Q: An arginine stands on a helix of the target, an anti-sigma factor antagonist from Actinomycetota, beside a patch of small and branched hydrophobic side chains. A 69-residue minibinder is modelled against that surface.

The target's sequence is MTRAGDLEVRVEPSAHGDATVVRVDGDLDMATSPELEEALEGADVRKRVVIDLSGCTFLDSSAVRALVATARAAESAGGEVVLVTRDPGILRVLEIASVEMMLPVHDSVELASVTPEP

The starting binder's sequence is SREAAHRLYFRFFADFMAAGDYPLARQLYEGFARDEGVDLTYEEMKRLAEESTLEQAIAFFKRRGYIPQ

A model of the two together, with the target as the first chain:
């Protein structure tokens, strides 16, 4: 358990044109997950949205719900949502929640930004 | 560990139910029941979440043999 004091969520355009990168640094718990929710509500889901969780080692249930809601909105809008993480704990959460088909996972932002969805 | 997985499952299931996100709660239940061989129905799991703390639910799972003692 590590608290750096704050969660940081940044929304950046990708170097690859149409993709948007939502970068998360810090842990998502009850106090911090609303910041992620707000950032994802503002993301343009008509395009590819890369949610970079590389700086994150914990997801609470609110964060999972926000990710799923974003993926569903993207599906309806013709866009794509993909995740970036290598953390075993995060991967385990996604597996248990049975959301890995809705939320494809890549090892890096670079791969996530250019890899076609199946 | 299997106990850690069941703790995470129950916490998320209860949270999704409390938030009223029933489609996600059902999706979670269906995936976990398939993967872990839990033979509770969705309605039984819902009742467990309504009536039990996390520790009570884990004790129940241990008694049913879903996770080792």
């Amino acid at each position: 358990m590590t608290r750096a004091g704050d969660l940081e969520v940044r929304v950046e355009p990708s170097a690859h044109g149409d993709a948007t990168v939502v970068r998360v640094d810090g842990d998502l718990d009850m106090a911090t997950s609303p910041e992620l929710e707000e950032a994802l509500e503002g993301a343009d889901v008509r395009k590819r949205v890369v949610i970079d969780l590389s700086g994150c080692t914990f997801l609470d249930s609110s964060a999972v719900r926000a990710l799923v809601a974003t993926a569903r909105a993207a599906e309806s809008a013709g866009g794509e949502v993909v995740l970036v993480t290598r953390d075993p704990g995060i991967l385990r959460v996604l597996e248990i929640a049975s959301v890995e088909m809705m939320l494809p996972v890549h090892d890096s932002v670079e791969l996530a930004s250019v890899t076609p969805e199946p | 560990s299997r106990e850690a997985a069941h703790r995470l499952y129950f916490r998320f299931f209860a949270d999704f139910m409390a938030a009223g996100d029933y489609p996600l709660a059902r999706q979670l239940y269906e995936g976990f029941a398939r993967d872990e061989g839990v033979d509770l129905t969705y309605e039984e799991m819902k009742r467990l979440a309504e009536e039990s703390t996390l520790e009570q639910a884990i004790a129940f799972f241990k008694r049913r043999g879903y996770i080792p003692q």

How do they meet?

A: All structures and binding changes here are computed predictions, not measurements. The binder's first helix lays Leu8, Phe12, Asp15, Phe16 and Ala19 across a surface running from target Ile96 to that arginine, Arg65. Binder Asp21 follows in a loop, and the second helix contributes Leu24, Gln27 and Leu28. Each design mutates the incumbent, the best binder so far, and is compared with it.

Q: What does p.Asp15Trp + p.Leu28Phe do?

A: Asp15 hydrogen-bonds to target Ser61, and Leu28 rests against target Ile96 and Ala97. The pair is expected to hurt badly, and the model can no longer place the binder reliably. Losing the hydrogen bond or crowding the hydrophobic patch could each be responsible.

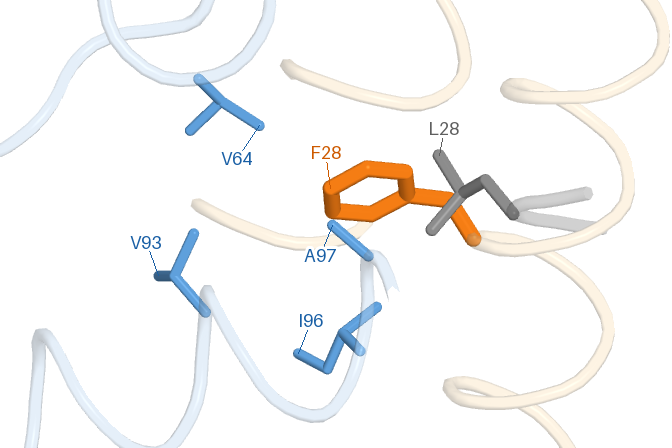
Binder p.Leu28Phe is shown near target Val64, Val93, Ile96 and Ala97, with the old side chain gray, the new one orange and target residues blue. Dashes in these pictures mark polar contacts in a single prediction; the text counts only contacts that most of the models share.

Q: And p.Leu8Asn + p.Leu28Ala + p.Arg34Ser?

A: Leu8 lies against target Val93 and Ile96, Leu28 covers Ile96 and Ala97, and Arg34 has no consistent partner. This is a much poorer predicted binder. Asn8 keeps only Ile96, and Ala28 hardly reaches the target. Binder Tyr9 and Phe12 pick up Ile96, and Phe16 picks up Ala97, but that apparently cannot replace the hydrophobic surface of the leucines.

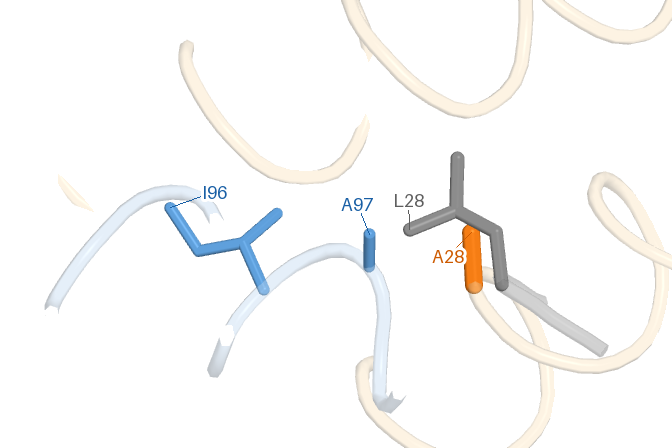
Binder p.Leu28Ala appears beside target Ile96 and Ala97.

Q: How does p.Asp15Glu + p.Gly31Lys + p.Glu36Gln fare?

A: Asp15 bonds to target Ser61, Gly31 grazes target Ser98, and Glu36 makes no lasting contact. Predicted binding is far poorer, with no dependable arrangement of the chains. Glutamate keeps the charge but may overshoot the serine, and lysine may lack room where glycine sat.

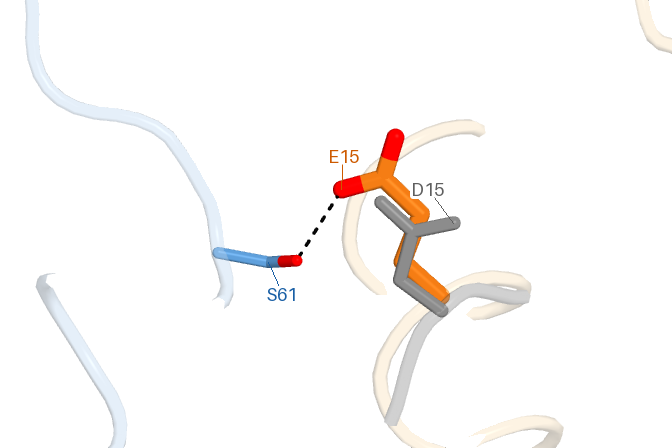
Binder p.Asp15Glu is drawn with target Ser61.

Q: What about p.Leu8Met + p.Asp15Met?

A: These replace the leucine on target Val93 and Ile96 and the aspartate on target Ser61. They are expected to hurt severely, leaving the docking uncertain. Methionine cannot reproduce the carboxylate's hydrogen bond, though the change at position 8 may share the blame.

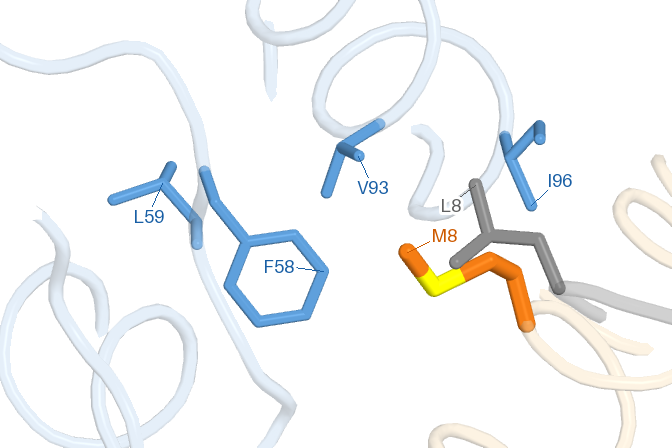
Binder p.Leu8Met is seen among target Phe58, Leu59, Val93 and Ile96.

Q: What happens with p.Phe12Leu + p.Leu28Phe?

A: Phe12 nestles among target Asp60, Ser61, Val64 and Val93, while Leu28 meets Ile96 and Ala97. The swap gives a far poorer predicted binder with no trustworthy complex. The composition is unchanged, so placement seems to matter: a ring may be needed at 12, unwelcome at 28, or both.

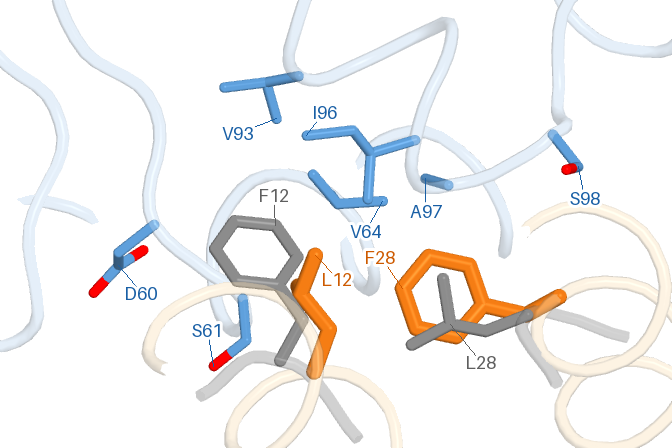
Binder p.Phe12Leu + p.Leu28Phe is shown against target Ser61, Val64, Val93, Ile96 and Ala97.

Q: And p.Arg11Leu alone?

A: Arg11, in the first helix, has no steady contact with the target. The mutation is expected to help, and this design becomes the incumbent. Leu11 makes no regular contact either, but others shift. Binder Asp15 gains a salt bridge to target Arg65, Tyr9 reaches target Ile96, and Phe12 reaches target Ala97. Binder Leu8 loses Val93, Asp21 loses its salt bridge to Arg65, and Leu24 leaves that arginine too. Removing a positive charge one turn from Asp15 may free the aspartate to pair with the target.

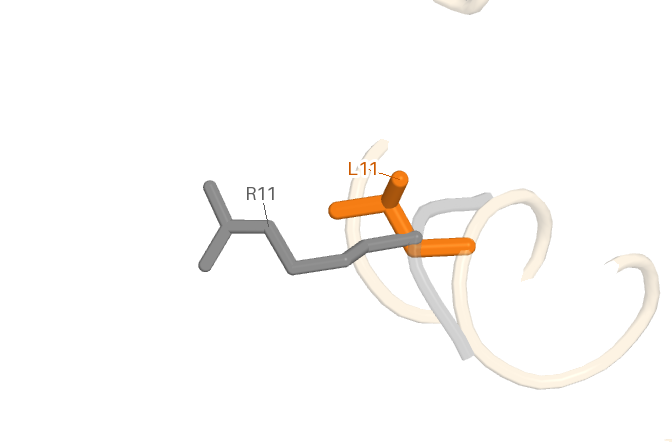
Binder p.Arg11Leu is shown with no target residue near enough to draw.

Q: What does p.Thr53Asp do?

A: Thr53 sits in a binder loop, without a target partner. Predicted binding is essentially unchanged, so the incumbent stays. Asp53 finds no partner either, which suggests the added charge is too remote to matter.

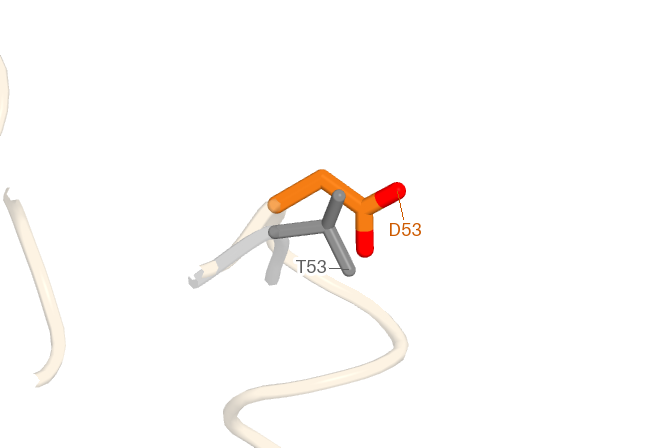
Binder p.Thr53Asp appears with no target residue in close range.

Q: How about p.Leu24Tyr + p.Leu28Phe + p.Glu36Leu?

A: In the incumbent, Leu24 touches target Val68, Leu28 touches target Ala97, and Glu36 brushes target Arg92. Together the mutations are expected to hurt greatly, and no reliable binding mode emerges. The new rings may be too bulky for this face of the second helix. Phe28 has now appeared repeatedly in much poorer designs, but never alone.

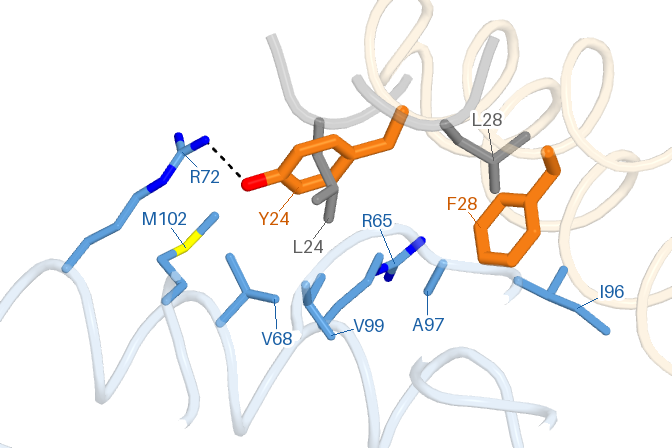
Binder p.Leu24Tyr + p.Leu28Phe is drawn near target Arg65, Val68, Arg72, Ile96 and Ala97.

Q: What comes of p.Phe16Asn?

A: Phe16 lies against target Arg65. The variant is a far poorer predicted binder, and its position on the target becomes uncertain. Here the loss belongs to one mutation. A broad ring can cover arginine's hydrocarbon stem and may also brace the binder's helices, and a small polar amide probably does neither.

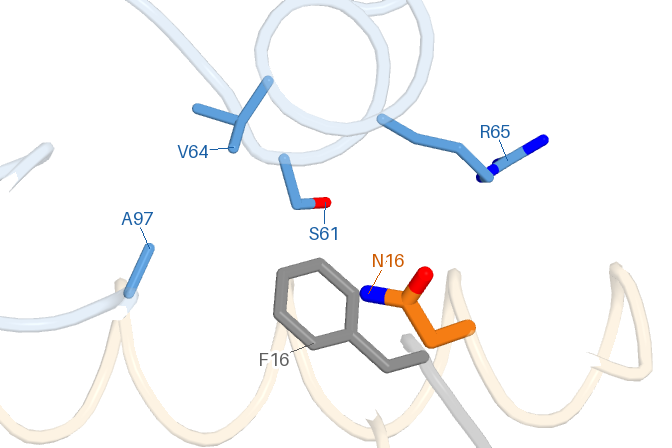
Binder p.Phe16Asn is shown with target Ser61, Val64, Arg65 and Ala97.

Q: And p.His6Phe + p.Gln27Asn + p.Leu28Met?

A: His6 has no regular target contact. Gln27 leans on target Ser98 and hydrogen-bonds to its backbone, and Leu28 touches target Ala97. The result is a better predicted binder and the new incumbent. Asn27 keeps the backbone bond, Met28 keeps Ala97, and Phe6 stays off the target. Target Val64 passes from binder Phe12 to Phe16. A shorter amide and a flexible hydrophobic chain may seat the second helix more comfortably, though no single mutation can take the credit.

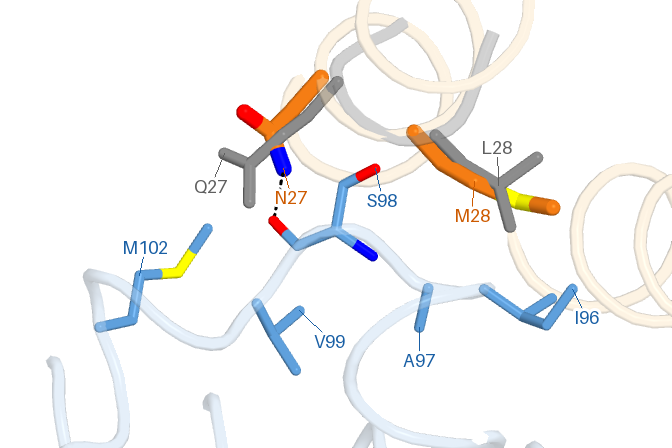
Binder p.Gln27Asn + p.Leu28Met appears beside target Ile96, Ala97, Ser98 and Val99.

Q: What about p.Ala5Tyr + p.Leu8Phe + p.Leu24Phe?

A: Ala5 skims target Arg92 and Ile96, Leu8 rests on Ile96, and Leu24 on target Val68. This set is expected to hurt heavily, and the model settles on no clear complex. Every mutation adds an aromatic ring, and the extra bulk may hold the surfaces apart.

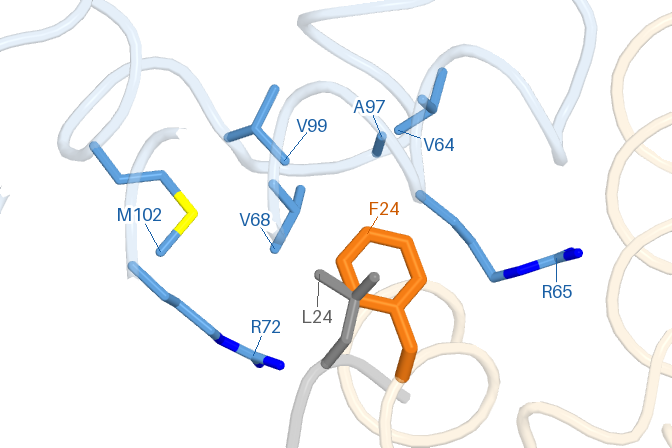
Binder p.Leu24Phe is seen near target Val64, Arg65, Val68 and Arg72.

Q: How does p.Tyr9Lys + p.Asp15Ser + p.Met28Trp compare?

A: Tyr9 contacts target Ile96 and Met28 contacts target Ala97, while Asp15 engages both target Ser61 and Arg65. It is a much poorer predicted binder, with no convincing placement. Serine cannot form the salt bridge, lysine brings charge to a hydrophobic patch, and tryptophan may not fit. Any of these could be enough.

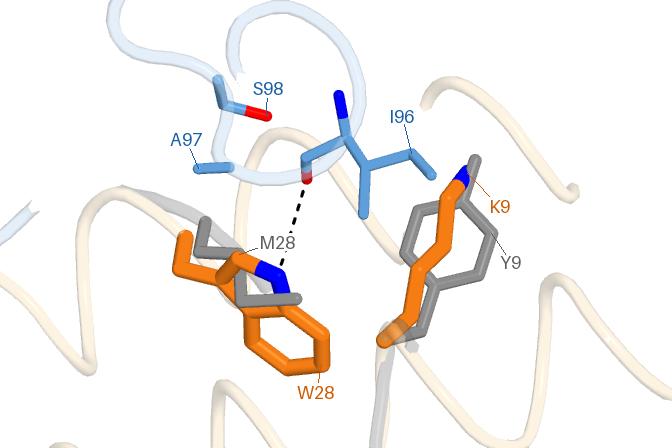
Binder p.Met28Trp and p.Tyr9Lys are drawn with target Ile96, Ala97 and Ser98.

Q: And p.Leu8Phe + p.Phe16Leu + p.Phe32Tyr?

A: Leu8 meets target Ile96, Phe16 now spans target Ser61, Val64, Arg65 and Ala97, and Phe32 just reaches target Ser98. Predicted binding is again far poorer, and the docking is unresolved. Leucine may be too small to cover what Phe16 covers, although the other mutations cloud that reading.

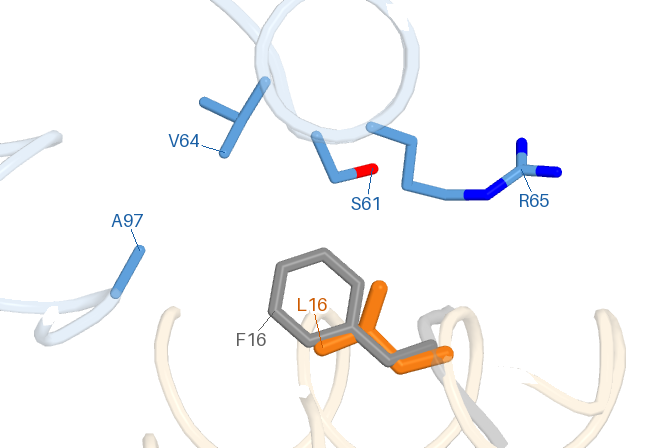
Binder p.Phe16Leu is shown among target Ser61, Val64, Arg65 and Ala97.

Q: What does p.Leu8Phe + p.Phe16Met + p.Met28Asn give?

A: Leu8 and Phe16 start with those same contacts, and Met28 sits on target Ala97. The combination is expected to hurt sharply, with no stable prediction of how the chains meet. Methionine lacks the flat ring, and asparagine puts a polar group against a methyl group. Phe8 recurs in these poorer designs, so it is also suspect.

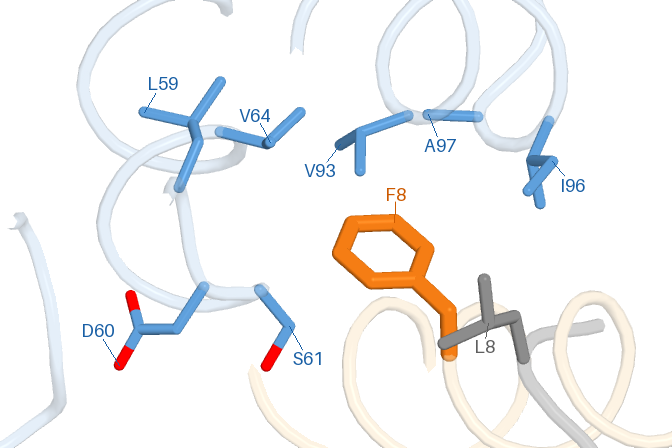
Binder p.Leu8Phe appears near target Leu59, Asp60, Val93 and Ile96.

Q: What about p.Val38Leu?

A: Val38 lies in a binder loop and has no steady target contact. This is a poorer predicted binder, though the drop is not severe. Leu38 also stays off the target, while binder Phe16 loses target Val64. A small shift in the binder's own packing is possible, but the contacts give no firm explanation.

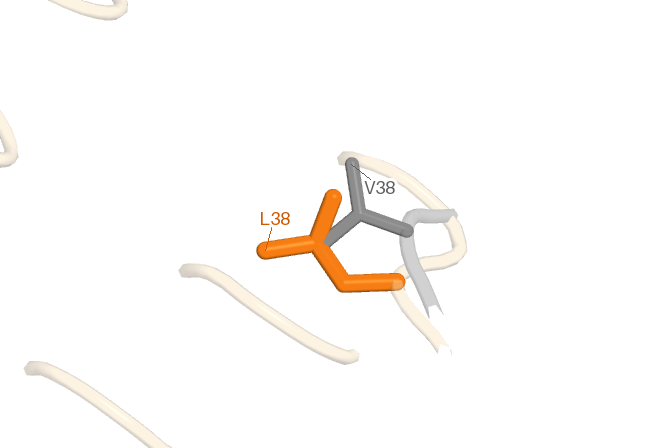
Binder p.Val38Leu is shown without target residues, none being close enough.

Q: And the combination p.Glu36Asn + p.Val38Leu?

A: Neither old residue holds a regular target contact in this incumbent. Predicted binding is about level, and neither mutation is kept. The new residues stay clear of the target. Binder Leu8 gains target Val93 and Phe32 gains target Ile96, while Tyr9 loses Ile96, and Phe12 and Phe16 lose target Ala97. Asn36 seems to offset the cost of Leu38, for reasons that are unclear.

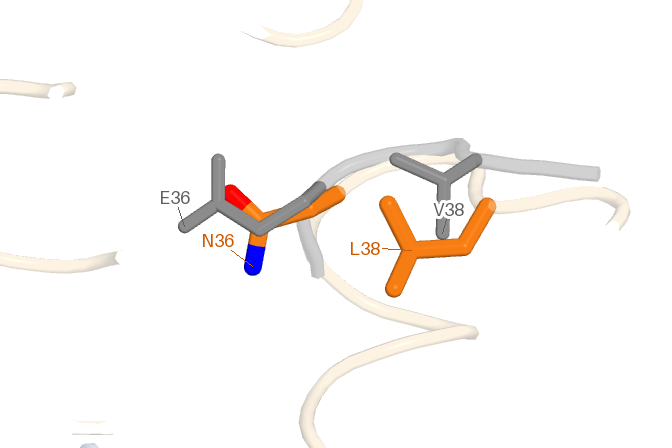
Binder p.Glu36Asn + p.Val38Leu is drawn with no target residue nearby.

Q: How does p.Leu24Lys + p.Asn27Phe turn out?

A: Leu24 touches target Val68, and Asn27 bonds to the backbone of target Ser98. These mutations are expected to hurt a great deal, and the binder's placement is doubtful. Phenylalanine's ring cannot make that hydrogen bond, and lysine would bring positive charge near target Arg65 and Arg72.

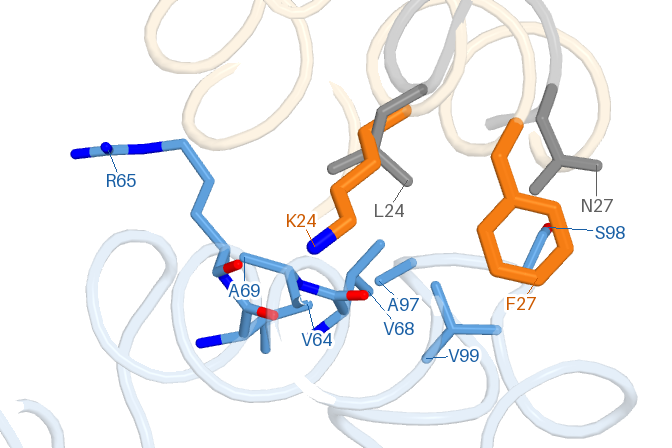
Binder p.Leu24Lys + p.Asn27Phe is laid onto the earlier design's pose, near target Arg65, Val68, Ala97 and Ser98.

Q: What happens with p.Tyr9Met + p.Tyr29Val?

A: Tyr9 rests on target Ile96, and Tyr29, in the second helix, has no consistent target partner. The pair is expected to help and is carried into a new incumbent. Met9 only grazes Ile96, and Val29 stays off the target. Binder Phe32 now lies against Ile96 and makes a backbone hydrogen bond with target Ser98, while Phe16 loses Ala97. Trimming the bulky tyrosines may let the second helix settle closer, but their contributions cannot be separated.

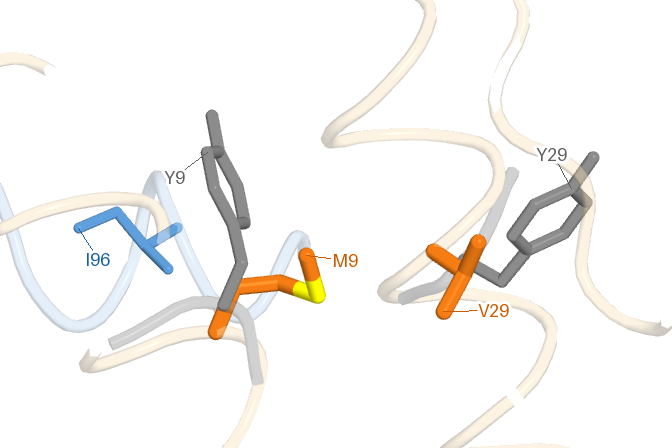
Binder p.Tyr9Met + p.Tyr29Val is shown with target Ile96.

Q: And p.Asp21Tyr + p.Glu36Asp?

A: In this incumbent, Asp21 forms a salt bridge with target Arg72, and Glu36 forms one with target Arg92. The variant is a far poorer predicted binder. Tyr21 leans on target Arg65, and Asp36 has no steady contact. Both bridges are gone, probably because tyrosine has no charge and aspartate has too little reach.

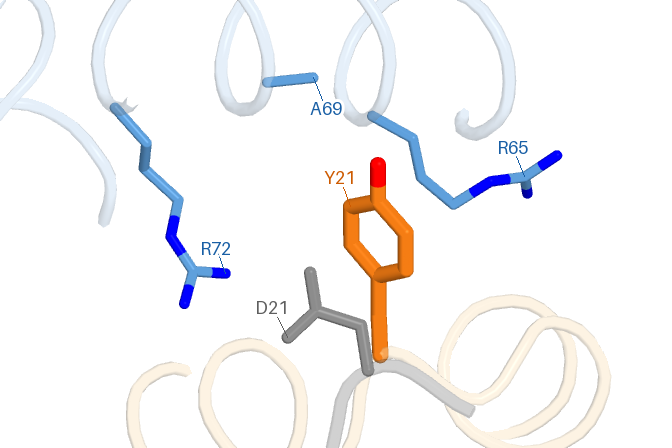
Binder p.Asp21Tyr appears near target Arg65, Ala69 and Arg72.

Q: Which design is best overall?

A: The one carrying p.His6Phe + p.Tyr9Met + p.Arg11Leu + p.Gln27Asn + p.Leu28Met + p.Tyr29Val. It is a far better predicted binder than the start, and its interface is modelled with confidence.

Its sequence is SREAAFRLMFLFFADFMAAGDYPLARNMVEGFARDEGVDLTYEEMKRLAEESTLEQAIAFFKRRGYIPQ

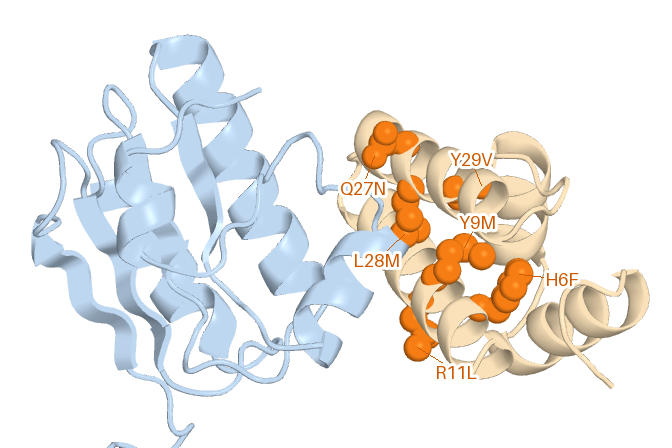
The whole final complex is shown with the target pale blue, the binder pale orange and the side chains that differ from the start as orange spheres.

Q: What does this target want from a binder?

A: The predictions favor a hydrophobic center with polar anchors around it. Binder Phe12 covers target Asp60, Ser61, Val93 and Ala97, and Phe16 covers Ser61, Val64 and Arg65. The evidence is most direct for the ring at 16. Around them, aliphatic side chains suit the surface: Ala5 and Leu8 on target Ile96, Ala19 on Arg65, Leu24 on Val68 and Met28 on Ala97, with Phe32 also closing over Ile96.

At the rim, they favor acids that reach the target's arginines: binder Asp15 for Arg65 and neighboring Ser61, Asp21 for Arg72, and Glu36 for Arg92. A short amide at binder position 27 bonds to the backbone of target Ser98, and leucine is preferred to arginine at position 11. Binder Asp35 remains near the like charge of target Glu95, an untested liability.

The predictions argue against replacing Asp15 or the central phenylalanines, putting rings at binder positions 8, 24 or 28, making those positions polar, or giving up the salt bridges at the rim. Most of those warnings come from combined mutations, so they apply more firmly to the pattern than to any one residue.